# Fitting a nanobody to a putative transcriptional regulator

The target is a putative transcriptional regulator, or possibly a single domain of one. The site we are interested in combines a surface of helices and loops, dotted with glutamates, and a long C-terminal loop that offers hydrophobic side chains and exposed backbone. The binder is a nanobody, a single antibody domain whose framework carries the variable loops CDR1, CDR2 and CDR3.

Target sequence: MEKKYLEHIVSLEELKASHYRVLLLLNIDKLTQTDIARKLDIKRQNVNKIFKTLIEYGLIEEVETVGKSKFFKAVDPKKINLNIPGQLKFV

Starting nanobody: EVQLVESGGGLVQPGRSLTLSCAASGFTVRFYITGWYRQAPGKQRELVAAIYAKSITYADSVKGRFTISRDNAKNSIYLQMNSLRPEDTALYYCAARNVSSDKVYWGQGTQVTVSS

Co-folded model of the target and the binder:
């Protein structure tokens, strides 16, 4: 499970060092984009671009809204499914 | 709303070619596992080809004859089917899934019939 997940995320050529840093932090805590910008000392606009890419790949998700703040976390690696079934039953 | 719309099926003679198209809306194909499945009468639905990121997978029965491709600008995937055989006769479905979800989106299918 974890091996296939790690192999998957490193194979995504669109992901750069900053994407992986964000993904690691969101595996530890639920955080806002502002939290990420502060912790990594990067511009909020860059955090937003990173989040968009990670959300589209299904690697992070919004988990809570408190007031105006949206909190995100990494999708549980066990929920990442890379299988492509060769045959599907109809029954 | 997610939609997949197949087109390009038809009746063709053995040895001829067809191109299937699948137009997607409601999601971006670049970020999804996408592909083609087919089902002949009395058989299970089976994978034909799939594409995800830079990876492509083919069923053994179609390798060298069929080619899957993706056009991100048109948000579409294609199946080029060459050297068609009667055993390729089936209803062909476009399918899509995000890796973080078990939900598979299916098109309605397009019929390919290979007969003399």
């Amino acid at each position: 499970m974890e091996k296939k997940y790690l192999e998957h995320i490193v194979s995504l050529e669109e992901l750069k060092a900053s994407h992986y840093r964000v993904l690691l932090l969101l595996n530890i805590d639920k955080l806002t984009q502002t939290d990420i910008a502060r912790k990594l000392d990067i511009k909020r606009q860059n955090v937003n671009k990173i989040f968009k890419t990670l959300i589209e790949y299904g690697l992070i998700e919004e988990v809570e809204t408190v007031g105006k703040s949206k909190f995100f976390k990494a999708v549980d690696p066990k929920k990442i499914n890379l299988n492509i079934p060769g045959q599907l039953k109809f029954v | 709303e997610v939609q997949l719309v197949e087109s390009g099926g038809g009746l063709v003679q053995p040895g001829r070619s067809l191109t299937l198209s699948c137009a997607a809306s409601g999601f971006t194909v670049r970020f999804y596992i996408t592909g083609w499945y087919r089902q002949a009468p009395g058989k299970q639905r089976e994978l034909v080809a799939a594409i995800y990121a830079k990876s492509i997978t083919y069923a053994d029965s179609v390798k060298g004859r069929f080619t899957i491709s993706r056009d991100n600008a048109k948000n579409s995937i294609y199946l080029q089917m060459n050297s068609l055989r009667p055993e390729d006769t089936a209803l062909y479905y476009c399918a899509a899934r995000n890796v973080s979800s078990d939900k598979v989106y299916w098109g309605q299918g397009t019929q390919v019939t290979v007969s003399s």

Positions count from 1 along these sequences, not by Kabat or IMGT. Target residues are always identified as such, and all others belong to the nanobody.

At the start, R30 and K54 form salt bridges with the target's E14 and E13, respectively, while F31 rests on target E56 and Y57. The target's C-terminal loop runs from CDR3 across the framework, with its I84 nestled among the nanobody's I33, L47 and A50.

All structures here are predictions, and designs are ranked by a computational score, not by experiment. A script chose the edits, applying each trial to the best design so far. In the close-ups, the old side chain is gray, the new one orange and the target's residues blue.

## 1. R30Q and Y52R

Changing R30 to glutamine and Y52 to arginine ranked worse than the starting design. In CDR1, R30 had packed against target E14 and paired with its charge. In CDR2, Y52 had lain against target H8 and L82, hydrogen bonding to the histidine. The variant had no confident pose, so its contacts are unknown. Giving up either the charge or the aromatic ring could be costly, and this trial cannot separate them.

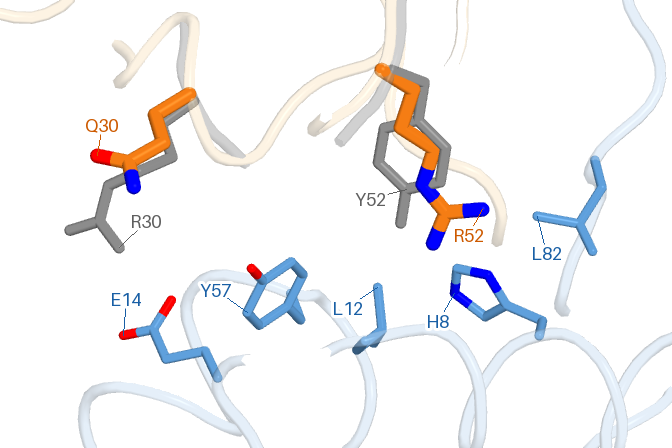
R30Q and Y52R, laid onto the earlier design's pose, with target H8, L12, E14, Y57 and L82. These views use one predicted model apiece and draw its polar contacts as dashes; the text counts only contacts that most of the models share.

## 2. F31N

Replacing F31 in CDR1 with asparagine ranked worse. Like the phenylalanine, N31 packed on target E56 and Y57, and it added a hydrogen bond to that tyrosine. Nearby, T28 gained a hydrogen bond to target E56. Packing along the target's C-terminal loop also shifted, with gains at I33 and Y37 and losses at Q39 and L47. The new polar contacts may not have repaid the loss of a broad aromatic surface.

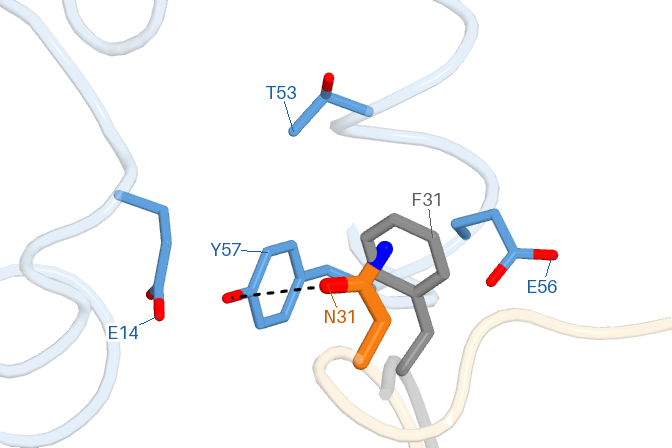
F31N with target E14, T53, E56 and Y57.

## 3. I33P

Proline in place of I33 ranked far worse. This CDR1 isoleucine had formed part of the hydrophobic cradle around target I84, and the variant could not be placed with confidence. Proline has less reach, restricts the backbone and lacks an amide hydrogen, so it could disturb both the cradle and the nanobody's local fold.

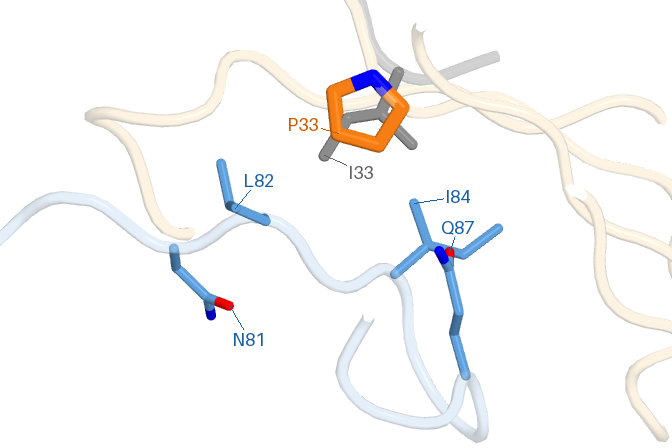
I33P with target N81, L82, I84 and Q87.

## 4. S100H

Swapping S100 in CDR3 for histidine ranked worse. The serine had packed against target G58, where the absence of a side chain allows a close approach. With histidine, no reliable pose emerged. A plausible reading is that the ring is too bulky for a spot so near the target's backbone.

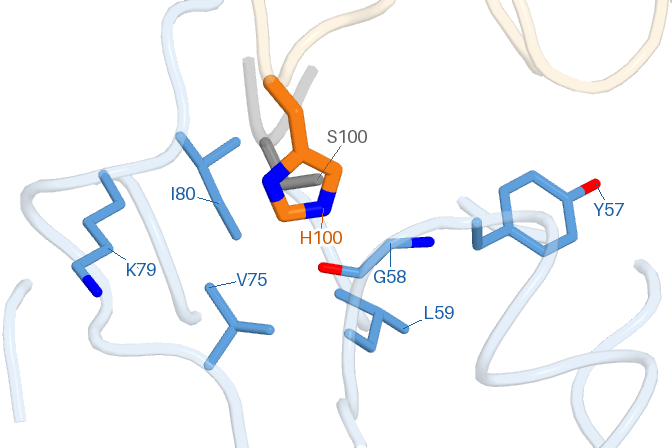
S100H with target Y57, G58, L59, V75, K79 and I80.

## 5. V99L

Changing V99 in CDR3 to leucine ranked far worse. Valine had packed on target I80 and L82 while its backbone hydrogen bonded to that of target N81. Leucine is also hydrophobic, yet it left the pose uncertain. It is longer and branches farther from the main chain, which may make that packing hard to combine with the backbone pairing.

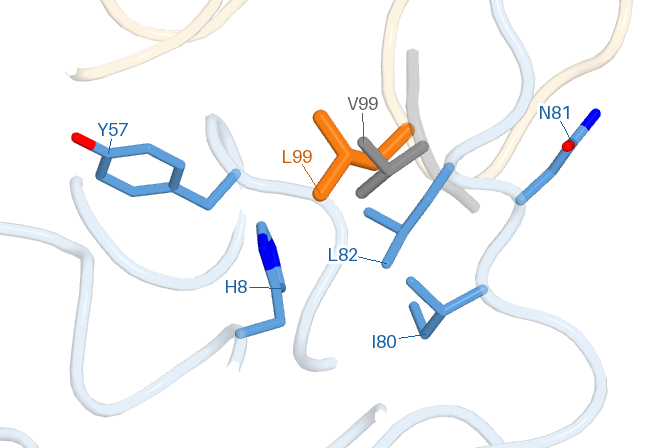
V99L with target H8, Y57, I80, N81 and L82.

## 6. S55R

Arginine in place of S55 in CDR2 ranked about the same, so the starting design stayed. The serine had no steady contact, and the arginine only grazed target H8, S11, L82, F90 and V91. Elsewhere, I33 and Y37 gained some packing while Q39 and L47 lost some. A long, flexible side chain can apparently reach the target here without settling into a useful interaction.

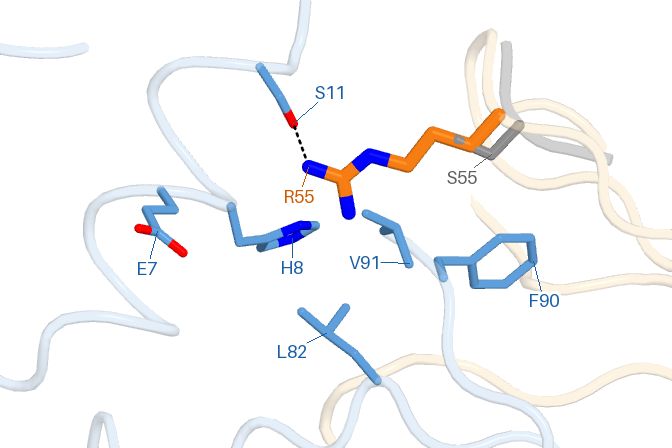
S55R with target E7, H8, S11, L82, F90 and V91.

## 7. N98W

Replacing N98 in CDR3 with tryptophan ranked worse. The position kept its hydrogen bond to the backbone of target E56 and added packing on target E56 and G58, while S100 gained a bond to that glycine's backbone. However, Y52 lost its hydrogen bond to target H8, which may have offset the local gains. Packing along the target's C-terminal loop shifted too, but the same shift accompanied S55R without lowering the rank.

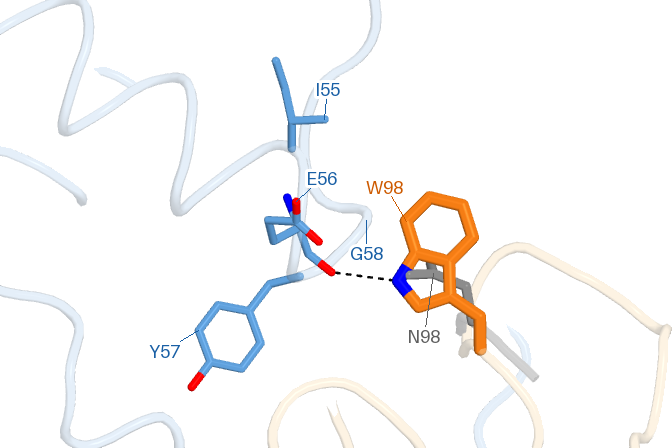
N98W with target I55, E56, Y57 and G58.

## 8. R30H

Histidine in place of R30 ranked far worse. The arginine had supplied packing and a salt bridge at target E14, and without it the prediction found no confident arrangement. Histidine is shorter and mostly uncharged at neutral pH. This single edit suggests that the position needs reach and positive charge, a reading that also fits trial 1.

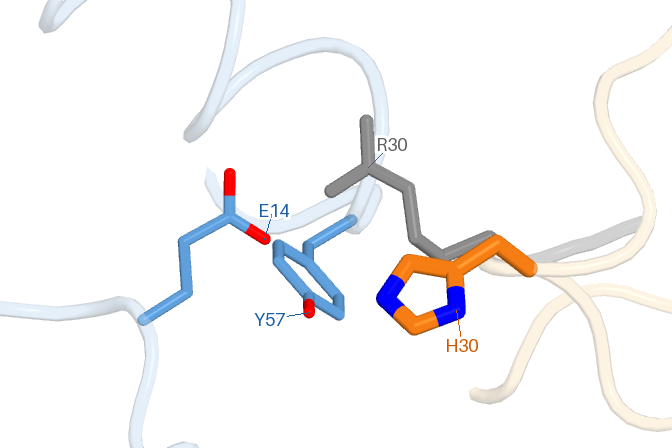
R30H, laid onto the earlier design's pose, with target E14 and Y57.

## 9. Y32N

Changing Y32 in CDR1 to asparagine ranked better and became the new best. Neither side chain made steady contact with the target. Elsewhere there were only losses: Q39 stopped packing on target F90, and L47 on target I84. The contacts do not explain this result, although an effect on the shape of CDR1 is possible.

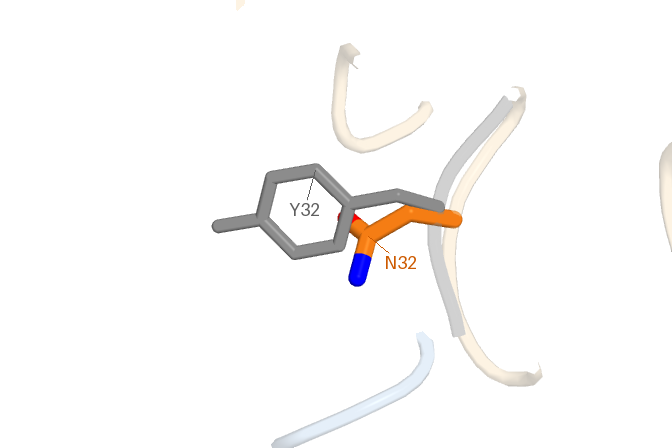
Y32N, with no target residue close enough to draw.

## 10. V99F

Phenylalanine in place of V99 ranked far worse. Where valine had fitted against target I80 and L82 and paired with the backbone of target N81, the aromatic variant gave no dependable pose. Together with V99L, this points to a limit on size or shape that hydrophobic character alone cannot overcome.

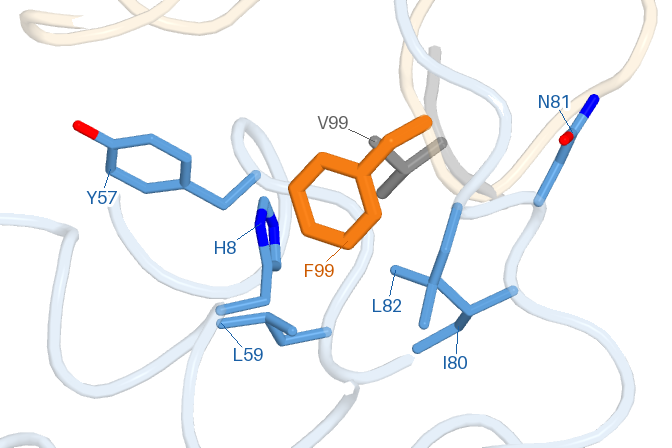
V99F with target H8, Y57, L59, I80, N81 and L82.

## 11. F31R

Replacing F31 with arginine ranked better and became the new best. R31 preserved the packing on target E56 and Y57, extended it to target T53, and formed salt bridges with target E14 and E56. In addition, T28 hydrogen bonded to target E56, and L47 regained its packing on target I84.

Arginine seems to suit this acidic patch because its long stem and flat, charged tip provide packing surface as well as a countercharge. The T28 bond is unlikely to be the whole explanation, since it also appeared with F31N.

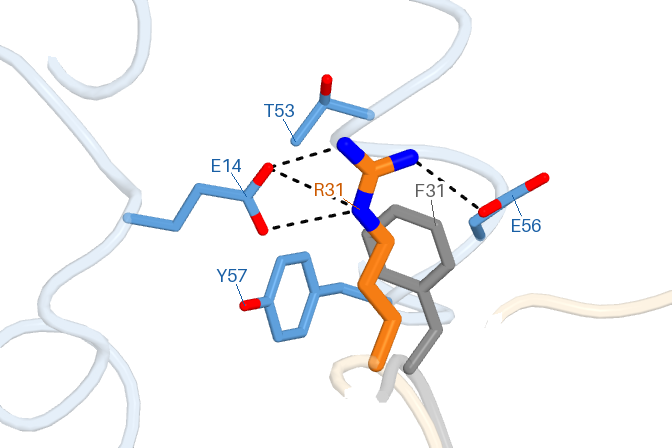
F31R with target E14, T53, E56 and Y57.

## 12. N98F and V99F

Putting phenylalanine at both N98 and V99 ranked far worse. The original pair had tied CDR3 to the backbone of target E56 and N81, with valine also packing on target I80 and L82. The variant had no trustworthy pose. V99F had already ranked far worse alone and could account for this outcome, so we learn little about N98F.

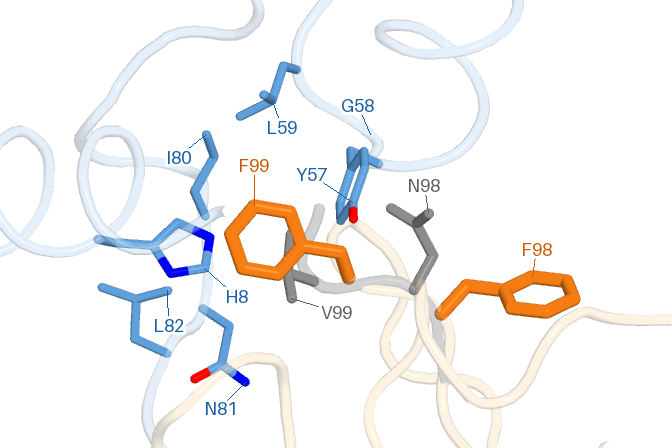
N98F and V99F with target H8, Y57, G58, L59, I80, N81 and L82.

## 13. R31G

Changing R31 to glycine ranked far worse. The arginine's salt bridges and packing gave way to a faint touch on target E56 and Y57, and T28 lost its hydrogen bond. Neighboring R30 picked up a salt bridge with target E56, but that apparently could not replace a side chain covering the patch. Glycine may also make CDR1 more flexible.

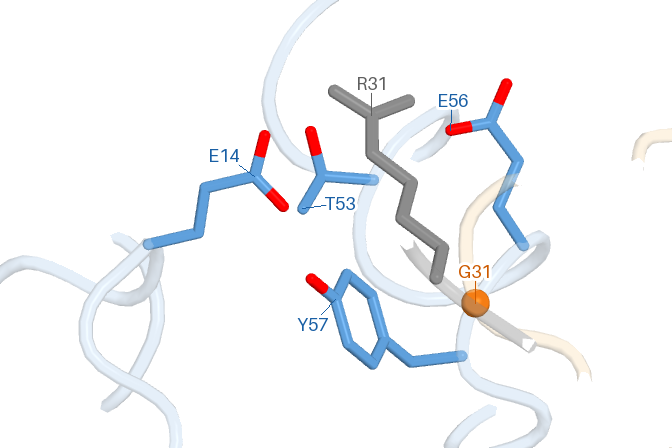
R31G with target E14, T53, E56 and Y57.

## 14. R31K

Lysine in place of R31 ranked far worse. It retained the salt bridges with target E14 and E56 and the packing on target E56 and Y57, and S100 even gained packing on target V75. Missing were the contact with target T53 and the hydrogen bond from T28 to target E56.

Positive charge is therefore not enough. Arginine's broad guanidinium group may fit the patch in a way that lysine's compact amine cannot, though the contact changes look modest for so large a drop.

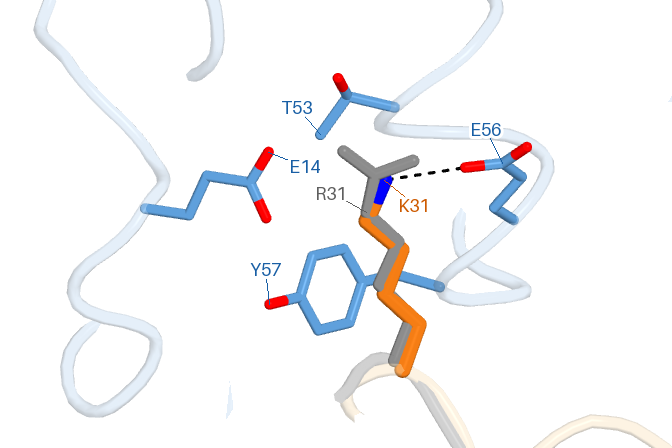
R31K with target E14, T53, E56 and Y57.

## 15. S55R and T57K

Combining S55R and T57K in CDR2 ranked better and became the new best. T57 had barely reached target I84, whereas K57 packed against it and hydrogen bonded to its backbone. Lysine can do both, having a hydrocarbon stem and an amine tip. Position 55 went from no steady contact to brushing target L82.

The contacts and the neutral result in trial 6 hint at a role for K57. It was never tried alone, however, so the improvement belongs to the pair.

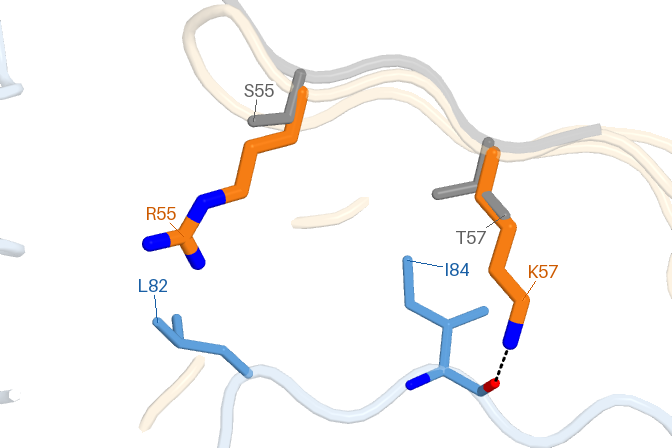
S55R and T57K with target L82 and I84.

## 16. N32K and K57F

Changing N32 to lysine and K57 to phenylalanine ranked far worse. Position 32 only skimmed target E56, both before and after. F57 still packed on target I84, but its ring could not supply lysine's hydrogen bond.

In the framework, R45 and L47 lost their backbone pairing with target L88 and G86, respectively, and Y37 stopped packing on target L88. New hydrogen bonds from T28's backbone to target E56 and from R31 to target T53 did not rescue the rank. A poorer fit along the target's C-terminal loop is a likely cause, though neither edit can be singled out.

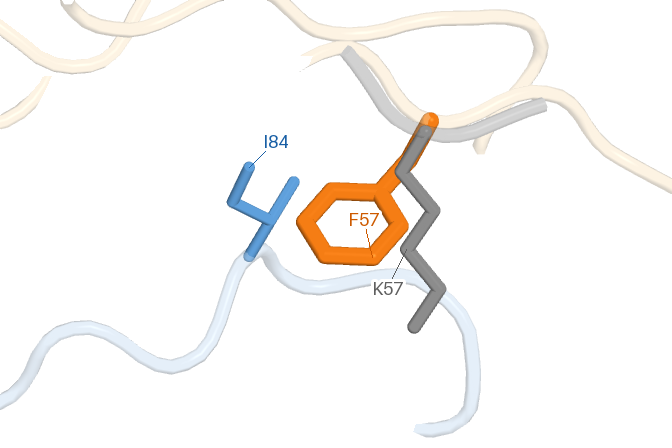
K57F with target I84.

## 17. D102T

Replacing D102 in CDR3 with threonine ranked better and became the new best. Neither residue touched the target consistently, and the only added contact was between Y52 and target L12. Removing a negative charge might help against a site rich in glutamates, but the contacts offer no direct explanation.

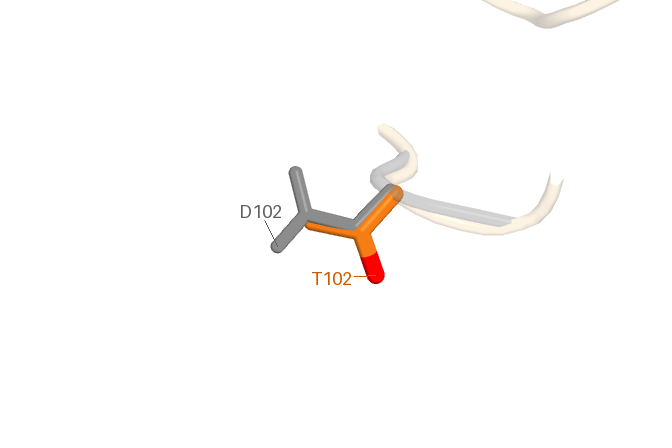
D102T, with no target residue near enough to show.

## 18. K54H and R97H

Histidine at both K54 and R97 ranked far worse. In CDR2, K54 had packed on target E13 and formed a salt bridge with it, while H54 merely grazed target S11. In CDR3, R97 had hydrogen bonded to the backbone of target N81 and N83, while H97 made no lasting contact. Y52 also lost its packing on target L12, and N98 its bond to the backbone of target E56. Histidine probably lacks the reach and charge for these roles, but each edit's share of the drop is unknown.

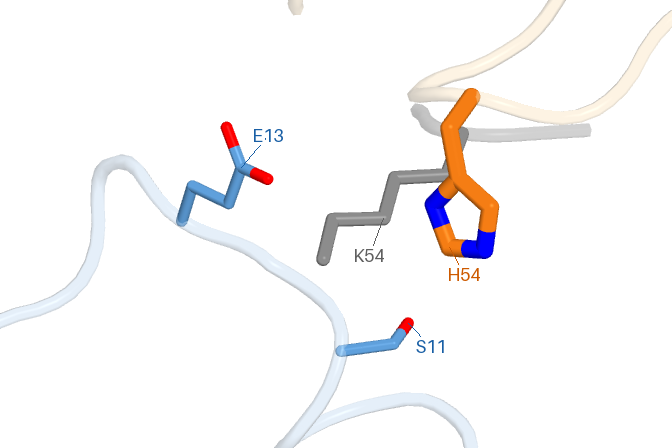
K54H with target S11 and E13.

## The best design

The design from trial 17 was the overall best. It carries F31R, Y32N, S55R, T57K and D102T, ranks far better than the start and has a confidently predicted interface. Whether it really binds is unknown.

Final nanobody: EVQLVESGGGLVQPGRSLTLSCAASGFTVRRNITGWYRQAPGKQRELVAAIYAKRIKYADSVKGRFTISRDNAKNSIYLQMNSLRPEDTALYYCAARNVSSTKVYWGQGTQVTVSS

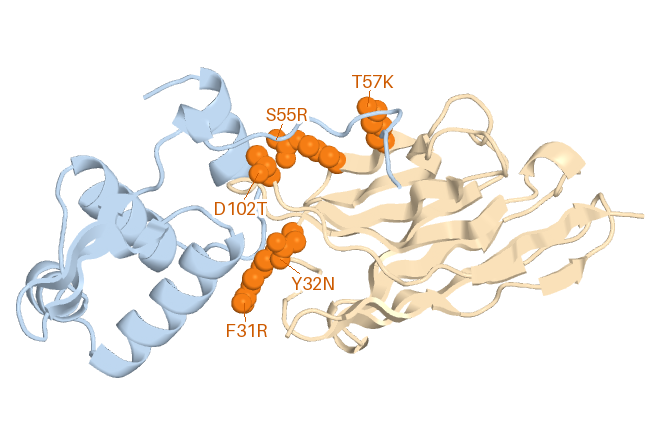
The whole final complex, with the target in pale blue, the nanobody in pale orange and the side chains that differ from the start as orange spheres.

## What this target wants from a binder

At the acidic patch, the predictions favor long, positively charged side chains. R30 meets target E14, K54 meets target E13, and R31 spans target E14 and E56 while packing on target T53 and Y57. In the final design, R31 also hydrogen bonds to that threonine. The evidence is clearest at this position, where arginine outranked phenylalanine, glycine and even lysine.

Along the target's C-terminal loop, they favor compact hydrophobic packing and hydrogen bonds to the backbone. V99 fits against target I80 and L82, while I33, L47, A50 and the stem of K57 surround target I84. Y37, R45, L47, K57, R97 and V99 bond to the loop's backbone, and W106 packs on target L88, making the framework a real part of the interface. The ring of Y52 links this region to target H8 and L12.

The rankings argue against extra bulk at positions 98 to 100, proline at 33, and histidine in place of the long basic residues that contact the target. Even conservative swaps such as V99L and R31K deserve caution. The predictions favor keeping these central contacts and exploring around them, since positions 32 and 102 both improved the rank without any steady contact of their own.